Q: Which surface of the target does the binder cover?

A: The target is a hypervirulence associated protein TUDOR domain-containing protein from leotiomyceta, possibly just one domain of it. The binder, a nanobody, covers a short helix near the C-terminus and the neighboring strands and loops. All structures and outcomes here are computed predictions, not laboratory measurements.

Q: Here is the target: MSASANTQSNTVVFSKEGDRPYVTPYVHKPTFRVGDPVYLLNSDGSREGPYEIASLPSAGKCTLSSGSGQPIRNGDEIGTDWVESA

And the starting nanobody: QVQLVETGGGLVQTGGSLRLSCKASGRTSSILATGWFRQAPGKERDFVAKILLVIGRTTYADSVKGRFTISRDNASNMVYLLMNNLKPEDTAVYYCAAGTEPGSSFEEEEDYDYWGQGTQVTVSS

Modelled complex:
């Protein structure tokens, strides 16, 4: 199959037909559940963990625990923008 | 100490657009988030939008989603609020604010430590 490298990759103009659509500026936020594995993002962008979502006391807030069940940050509520799925 | 200065306010017709700017100076390395709030006469100061400066995540009040966009340029210590499809209800003094508390959601007035003096936005019908 001499055409393998030639025809597969080079001639395929993928159907990228306007698939960079302008969507509304609203960014879809991830949904978390108790027990979900997460990393805690530090202010410099570095990751801490993995930890688990221990509770979801209100929209946009969570608490975290270690794998041994110890509260992270003394069980303080943490904005969910500071966590990412592990 | 952090100083914040808003610019870009003014008078615009319904359906129009404005871009507000917030310049931070002083001890800016302590800032974790910048937010925009607005206050119409006789009303409470309401949350509009925030951005976490390092990781770039954003949050918007429901009343502005799809119309307003917050962005930042960390190299210049600037945060912007692009306001499209403006309505008379958007008329207010707009304030930028800077927060320093790790882990804060930065969605409430009490989450912010430093405030600008405000810039007036007036949307005429």
């Amino acid at each position: 199959m001499s055409a393998s490298a030639n025809t597969q990759s080079n001639t395929v103009v993928f159907s990228k037909e306007g698939d960079r659509p302008y969507v509304t500026p609203y960014v879809h936020k991830p949904t978390f559940r108790v027990g979900d594995p997460v990393y805690l993002l530090n202010s410099d962008g570095s990751r801490e963990g993995p930890y688990e979502i221990a509770s979801l006391p209100s929209a946009g807030k969570c608490t975290l625990s270690s794998g041994s069940g110890q509260p992270i940050r003394n069980g303080d509520e943490i904005g969910t923008d500071w966590v990412e799925s592990a | 100490q952090v100083q914040l200065v808003e610019t870009g306010g003014g008078l615009v017709q319904t359906g129009g657009s404005l871009r507000l700017s917030c310049k931070a100076s002083g001890r800016t390395s302590s800032i974790l988030a910048t937010g925009w709030f607005r206050q119409a006469p006789g009303k409470e100061r309401d949350f509009v939008a925030k951005i976490l400066l390092v990781i770039g995540r954003t949050t918007y009040a429901d009343s502005v989603k799809g119309r307003f966009t917050i962005s930042r340029d960390n190299a210049s210590n600037m945060v912007y609020l692009l306001m499209n499809n403006l309505k008379p209800e958007d008329t207010a003094v707009y304030y930028c604010a800077a927060g320093t508390e790790p882990g804060s959601s930065f969605e409430e007035e009490e989450d912010y430590d430093y405030w600008g003096q405000g810039t007036q936005v007036t949307v005429s019908s």

With each chain numbered sequentially, rather than by an antibody scheme, how do they meet?

A: The binder's CDR2 lies against target L41, D44, D81 and W82, while its CDR3 backbone hydrogen-bonds to target G79 and W82. This design is the first reference, meaning the best so far. Each trial makes replacements in the current reference and is compared with it.

Q: What is the expected affinity change for K50R/L52M, in CDR2?

A: None to speak of. The pose shifts, but R50 keeps lysine's salt bridge to target D81, while nearing the like-charged target K29. M52 rests on target D81 and W82 as leucine does. Similar chemistry seems to do similar work, and the reference stays.

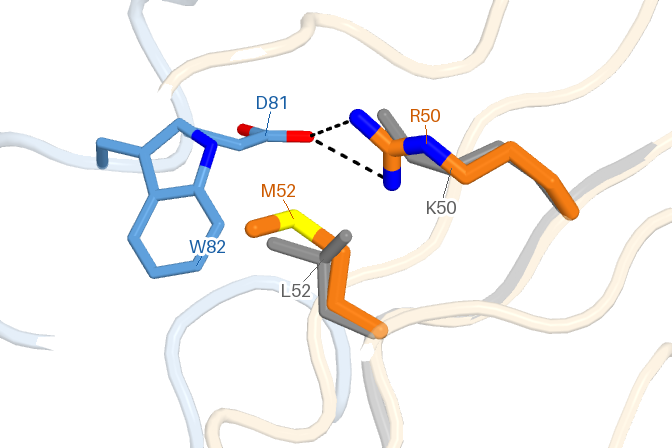
K50R/L52M by target D81 and W82, with the old binder overlaid on the new pose, old side chains gray, new ones orange and target residues blue. Only one of the repeated predictions is pictured each time, with dashes for its possible hydrogen bonds; a bond that most other predictions lack is treated as absent in the text.

Q: Does G103V/S104V, in CDR3, improve predicted recognition?

A: No, it worsens greatly, and the pair is dropped. The original residues make backbone hydrogen bonds to target G79 and W82, but the variant cannot be placed reliably. Branched valines might strain that backbone, though neither can be singled out.

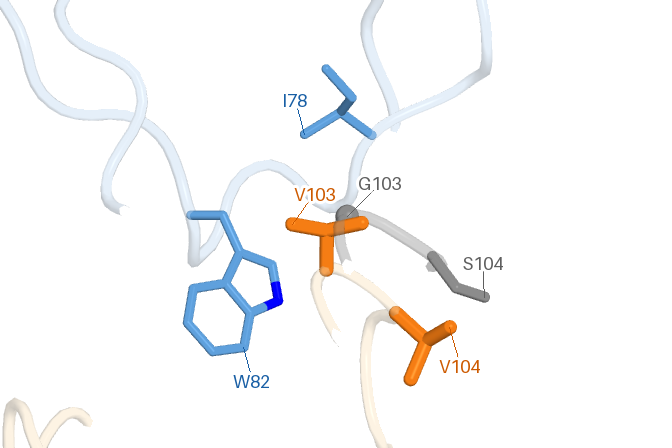
G103V/S104V with target I78 and W82.

Q: Is L52F/G103A, spanning CDR2 and CDR3, predicted to bind more strongly or more weakly than the reference?

A: Far more weakly, so it is discarded. Both the leucine against target D81 and W82 and the glycine bonded to target G79 change. With no trustworthy arrangement of the complex, the cause remains open.

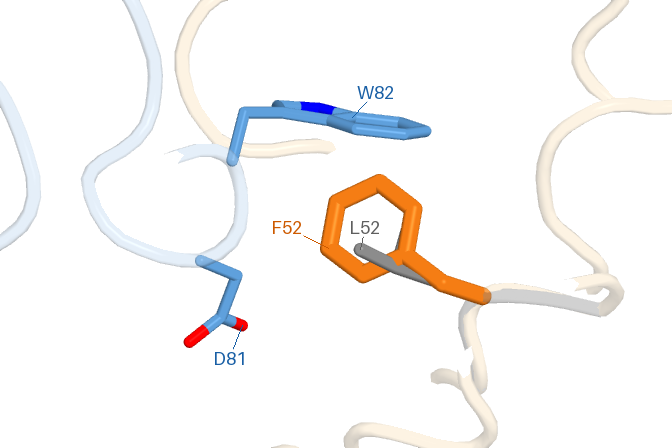
L52F by target D81 and W82, with the variant overlaid on the earlier pose.

Q: What affinity change is expected for K50Y/R57N, in CDR2?

A: Essentially none, and the reference stands. Y50 trades the salt bridge to target D81 for a hydrogen bond and packing. N57 keeps arginine's bond to the target's D81 backbone but loses the one to V83. In a shifted pose, binder L32 and F106 settle against target W82, perhaps compensating.

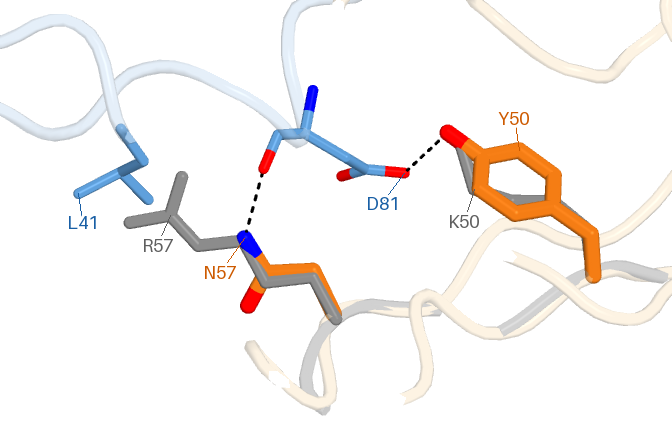
K50Y/R57N by target L41 and D81, with the old binder overlaid on the new pose.

Q: Does V54L, in CDR2, improve modelled recognition?

A: No, it worsens, so valine stays. V54 rests against D44 in a target loop, whereas the leucine variant has no dependable placement. The longer side chain may fit poorly there.

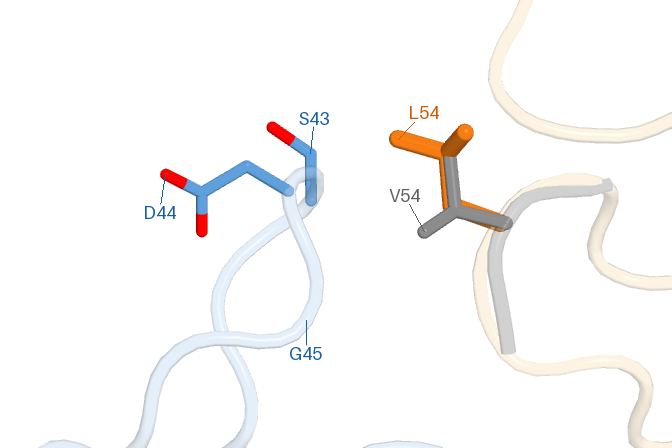
V54L by target S43, D44 and G45, with the variant overlaid on the earlier pose.

Q: Is G103Y, in CDR3, a stronger or a weaker binder in the prediction?

A: A stronger one, and it becomes the reference. Glycine offers only its backbone bond to target G79. Tyrosine keeps that, lays its ring against target L40, R73, I78 and W82, and hydrogen-bonds to target N42. Covering this largely nonpolar patch probably explains the gain. The pose also shifts, easing binder E107 away from the like-charged target D81.

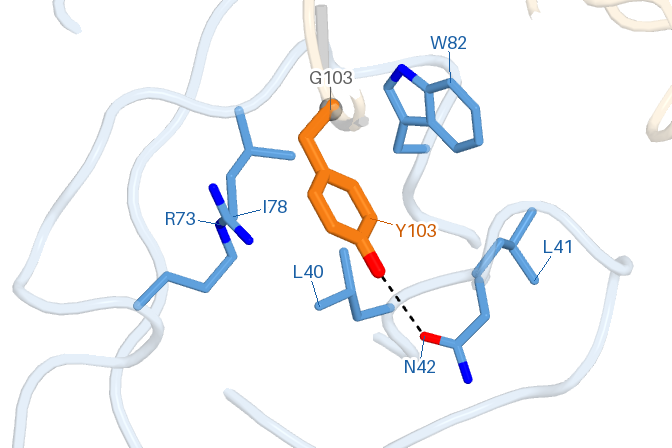
G103Y among target L40, N42, R73, I78 and W82.

Q: How is affinity expected to change with L52Q, in CDR2?

A: It decreases, and leucine is retained. Glutamine still touches target W82 but swaps packing on target D81 for a bond to its backbone. Binder I55 loses target W82, and binder R57 loses a salt bridge to target E84. A polar amide seems a poor substitute for hydrocarbon here.

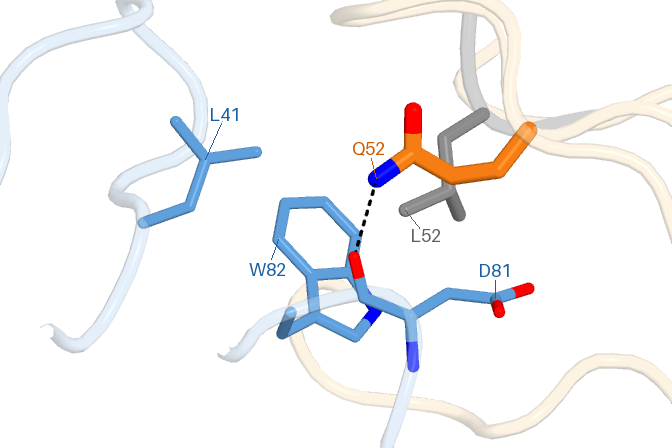
L52Q with target L41, D81 and W82.

Q: Does I55G/F106D, in CDR2 and CDR3, improve predicted recognition?

A: No, it falls sharply, and neither is kept. In the reference, I55 lies on target L41 and W82, and F106 grazes W82. The variant has no reliable pose. Stripping nonpolar cover from the tryptophan may be responsible, but the two effects cannot be separated.

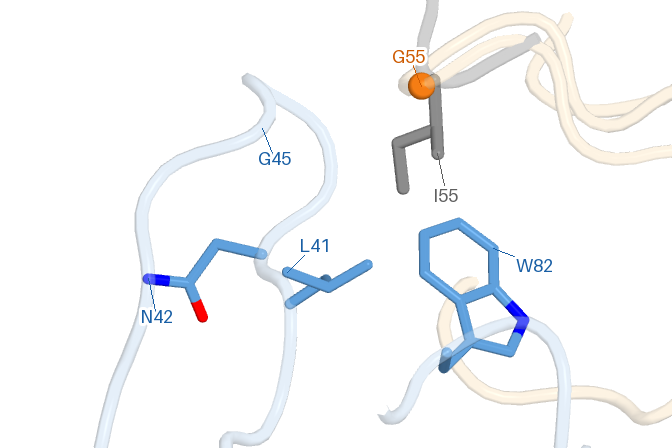
I55G by target L41, N42, G45 and W82, with the variant overlaid on the earlier pose.

Q: Is L32V/T59N, in CDR1 and CDR2, modelled as stronger or weaker?

A: Stronger, making it the new reference. L32 brushes target S43, and valine brushes W82 as well. N59 gives up threonine's hydrogen bonds to target K29 and D81, which hardly explains a gain. The benefit may come from a shifted pose that brings binder P102 onto target S43 and binder F106 onto target W82, although binder E107 again approaches target D81.

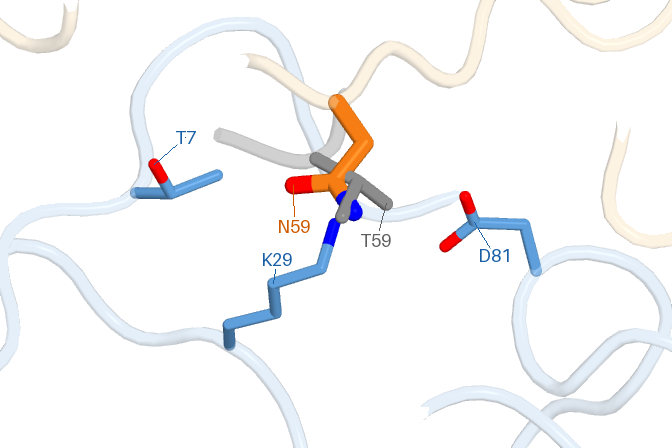
T59N with target T7, K29 and D81.

Q: What is the expected affinity change for K50R/S104Q/E107V, across CDR2 and CDR3?

A: An increase, and all three carry forward. R50 preserves the salt bridge to target D81, though it lies near target K29. Q104 preserves the backbone bond to target W82. V107 makes no lasting contact but removes a negative charge near D81, and binder P102 moves from target S43 to W82. Reduced repulsion is plausible, but no replacement is isolated.

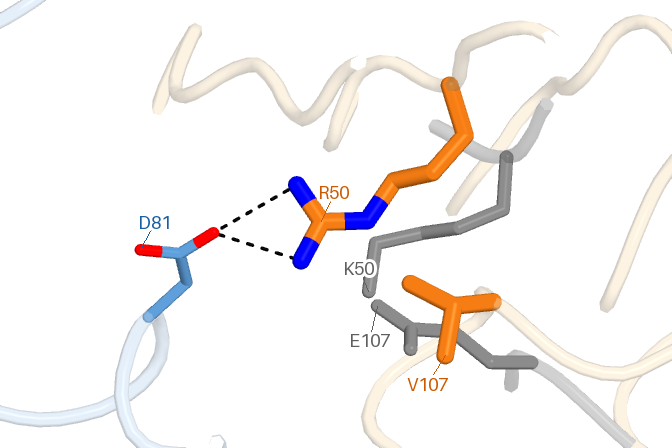
K50R/E107V with target D81.

Q: Does V54L, on this reference, improve predicted recognition?

A: No, it worsens, and valine remains. Both side chains lie against target S43 and D44, so the contacts do not explain the loss. Two setbacks in different backgrounds suggest that this loop prefers the more compact residue.

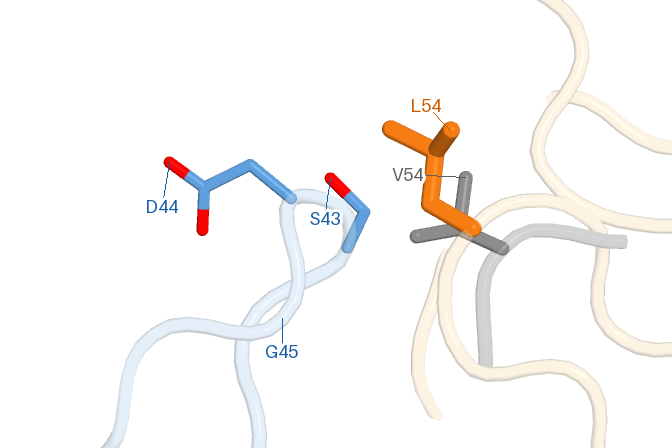
V54L beside target S43, D44 and G45.

Q: Is Y103F/Q104F, in CDR3, predicted to be stronger or weaker?

A: Stronger, and it takes over as the reference. F103 keeps the ring contacts and the bond to target G79, and packs against target N42 instead of hydrogen-bonding to it. F104 keeps the backbone bond to target W82, while binder S105 meets target K61. The hydroxyl appears dispensable, though either replacement could supply the gain.

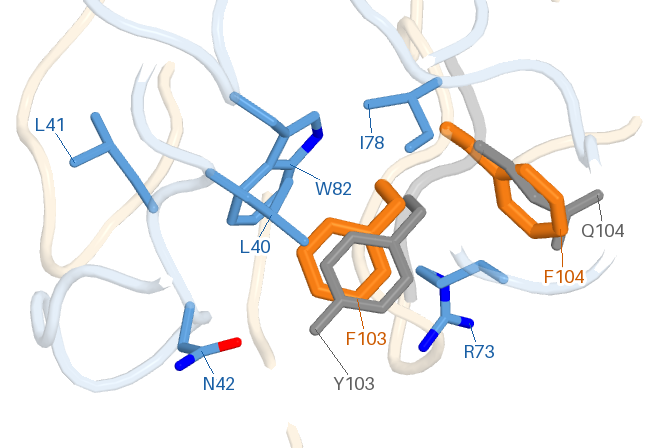
Y103F/Q104F with target L40, N42, R73, I78 and W82.

Q: What affinity change is expected for F104L, in CDR3?

A: Nothing appreciable, so phenylalanine stays. Leucine makes the same backbone bond to target W82, which needs no aromatic ring. Binder P102 and S105 lose touch with target W82 and K61 respectively, at no evident cost.

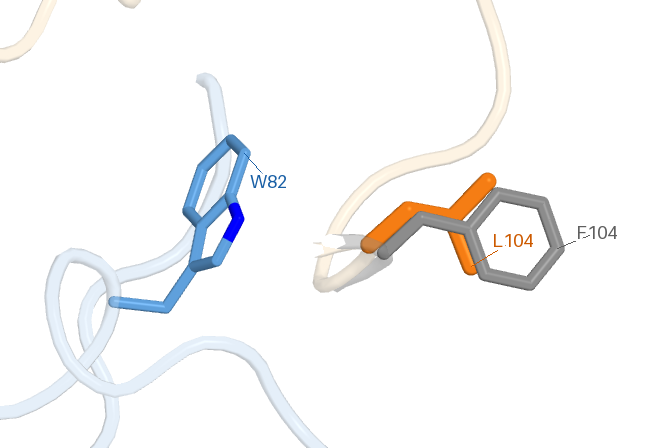
F104L beside target W82.

Q: Does L52D, in CDR2, improve modelled recognition?

A: No, it becomes much worse and is rejected. Leucine sits against target D81 and W82, while the aspartate variant finds no convincing pose. Burying a negative charge beside another aspartate and a tryptophan is likely to be costly.

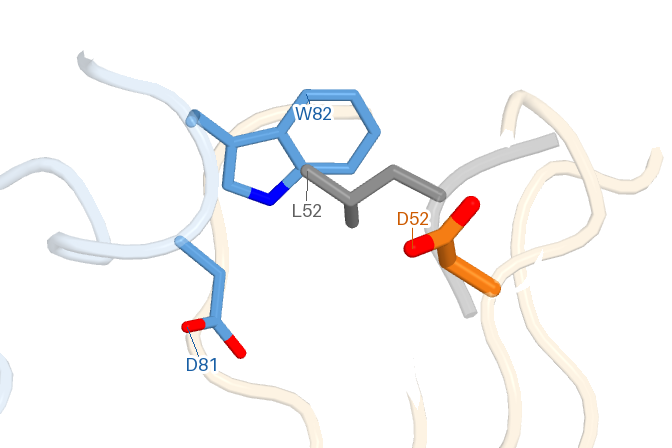
L52D with target D81 and W82.

Q: Is F103M/E108W, in CDR3, expected to be stronger or weaker?

A: Weaker, leaving the reference unchanged. Methionine retains most of the ring's contacts but loses target N42. W108 only skims target K61, where glutamate forms a salt bridge. Binder V32 and P102 also come off target W82. Either the lost ring or the lost charge could matter.

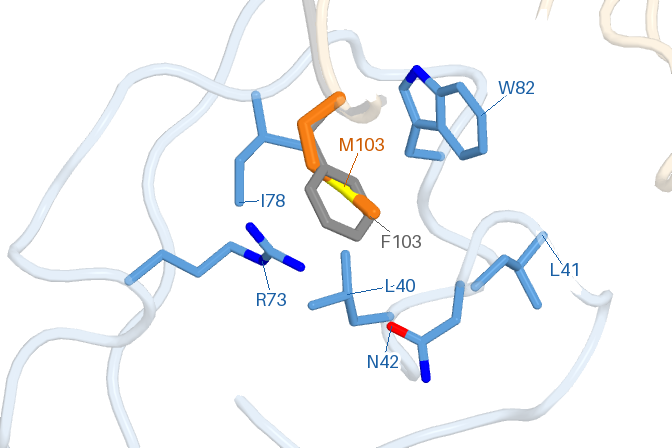
F103M among target L40, N42, R73, I78 and W82.

Q: What is the expected affinity change for R50V/F104L, in CDR2 and CDR3?

A: Very little, and the reference holds. The pose shifts and V50 gives up arginine's contact with target D81, while L104 keeps the backbone bond to target W82. Since F104L alone is neutral, the salt bridge seems to contribute little.

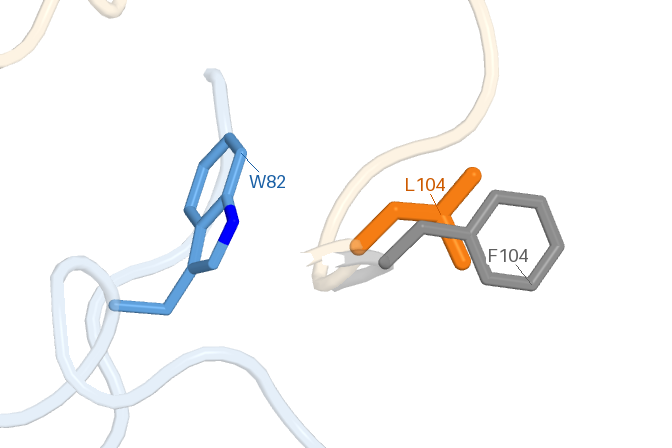
F104L next to target W82.

Q: Does F103W, in CDR3, improve predicted recognition?

A: No, it is about the same, so F103 stays. Tryptophan covers target L40, R73, I78 and W82 and keeps the bond to G79. It exchanges contact with target N42 for a hydrogen bond to the target's L41 backbone. The patch apparently accepts a larger ring without rewarding it.

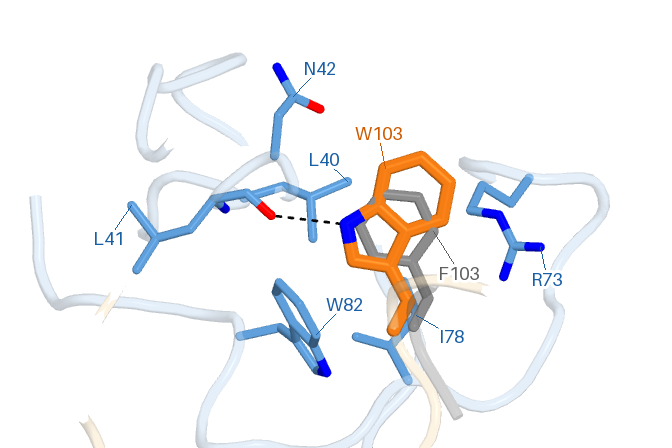
F103W among target L40, L41, N42, R73, I78 and W82.

Q: Is I55P, in CDR2, modelled as stronger or weaker?

A: Neither; it is about equivalent and is not adopted. Proline rests on target L41 and W82 as isoleucine does, although binder V54 slips off target D44. A compact nonpolar ring seems sufficient here.

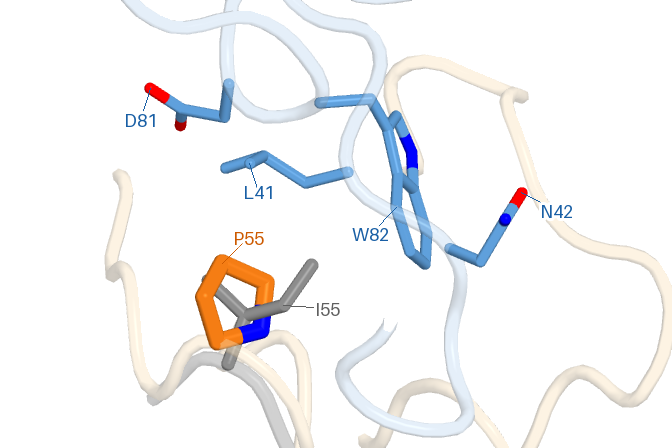
I55P with target L41, N42, D81 and W82.

Q: Which design is best overall?

A: The one carrying L32V/K50R/T59N/G103F/S104F/E107V relative to the start. It is predicted to bind far better, with a confidently modelled interface.

Its sequence is: QVQLVETGGGLVQTGGSLRLSCKASGRTSSIVATGWFRQAPGKERDFVARILLVIGRTNYADSVKGRFTISRDNASNMVYLLMNNLKPEDTAVYYCAAGTEPFFSFVEEEDYDYWGQGTQVTVSS

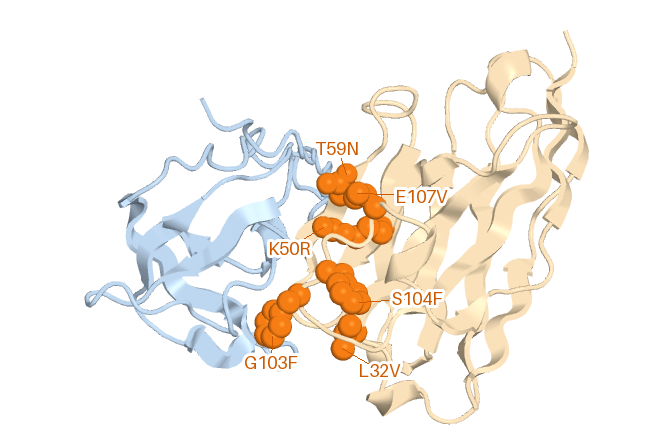
The final complex, with the target pale blue, the binder pale orange and side chains that differ from the start as orange spheres.

Q: What does this target want from a binder?

A: The predictions favor nonpolar cover around target W82. The clearest gain is an aromatic ring at binder position 103, against target L40, R73, I78 and W82, with phenylalanine and tryptophan about equal. Binder positions 103 and 104 keep backbone bonds to target G79 and W82, and 104 accepts varied side chains.

In the binder's CDR2, they favor leucine or perhaps methionine at 52, valine at 54, and isoleucine or proline at 55. The salt bridge from position 50 appears optional. Binder F106 on target W82 and binder E108 paired with target K61 look worth keeping, though neither is varied alone.

They disfavor glutamine and especially aspartate at binder position 52, leucine at 54 and, more tentatively, a negative charge at 107 near target D81.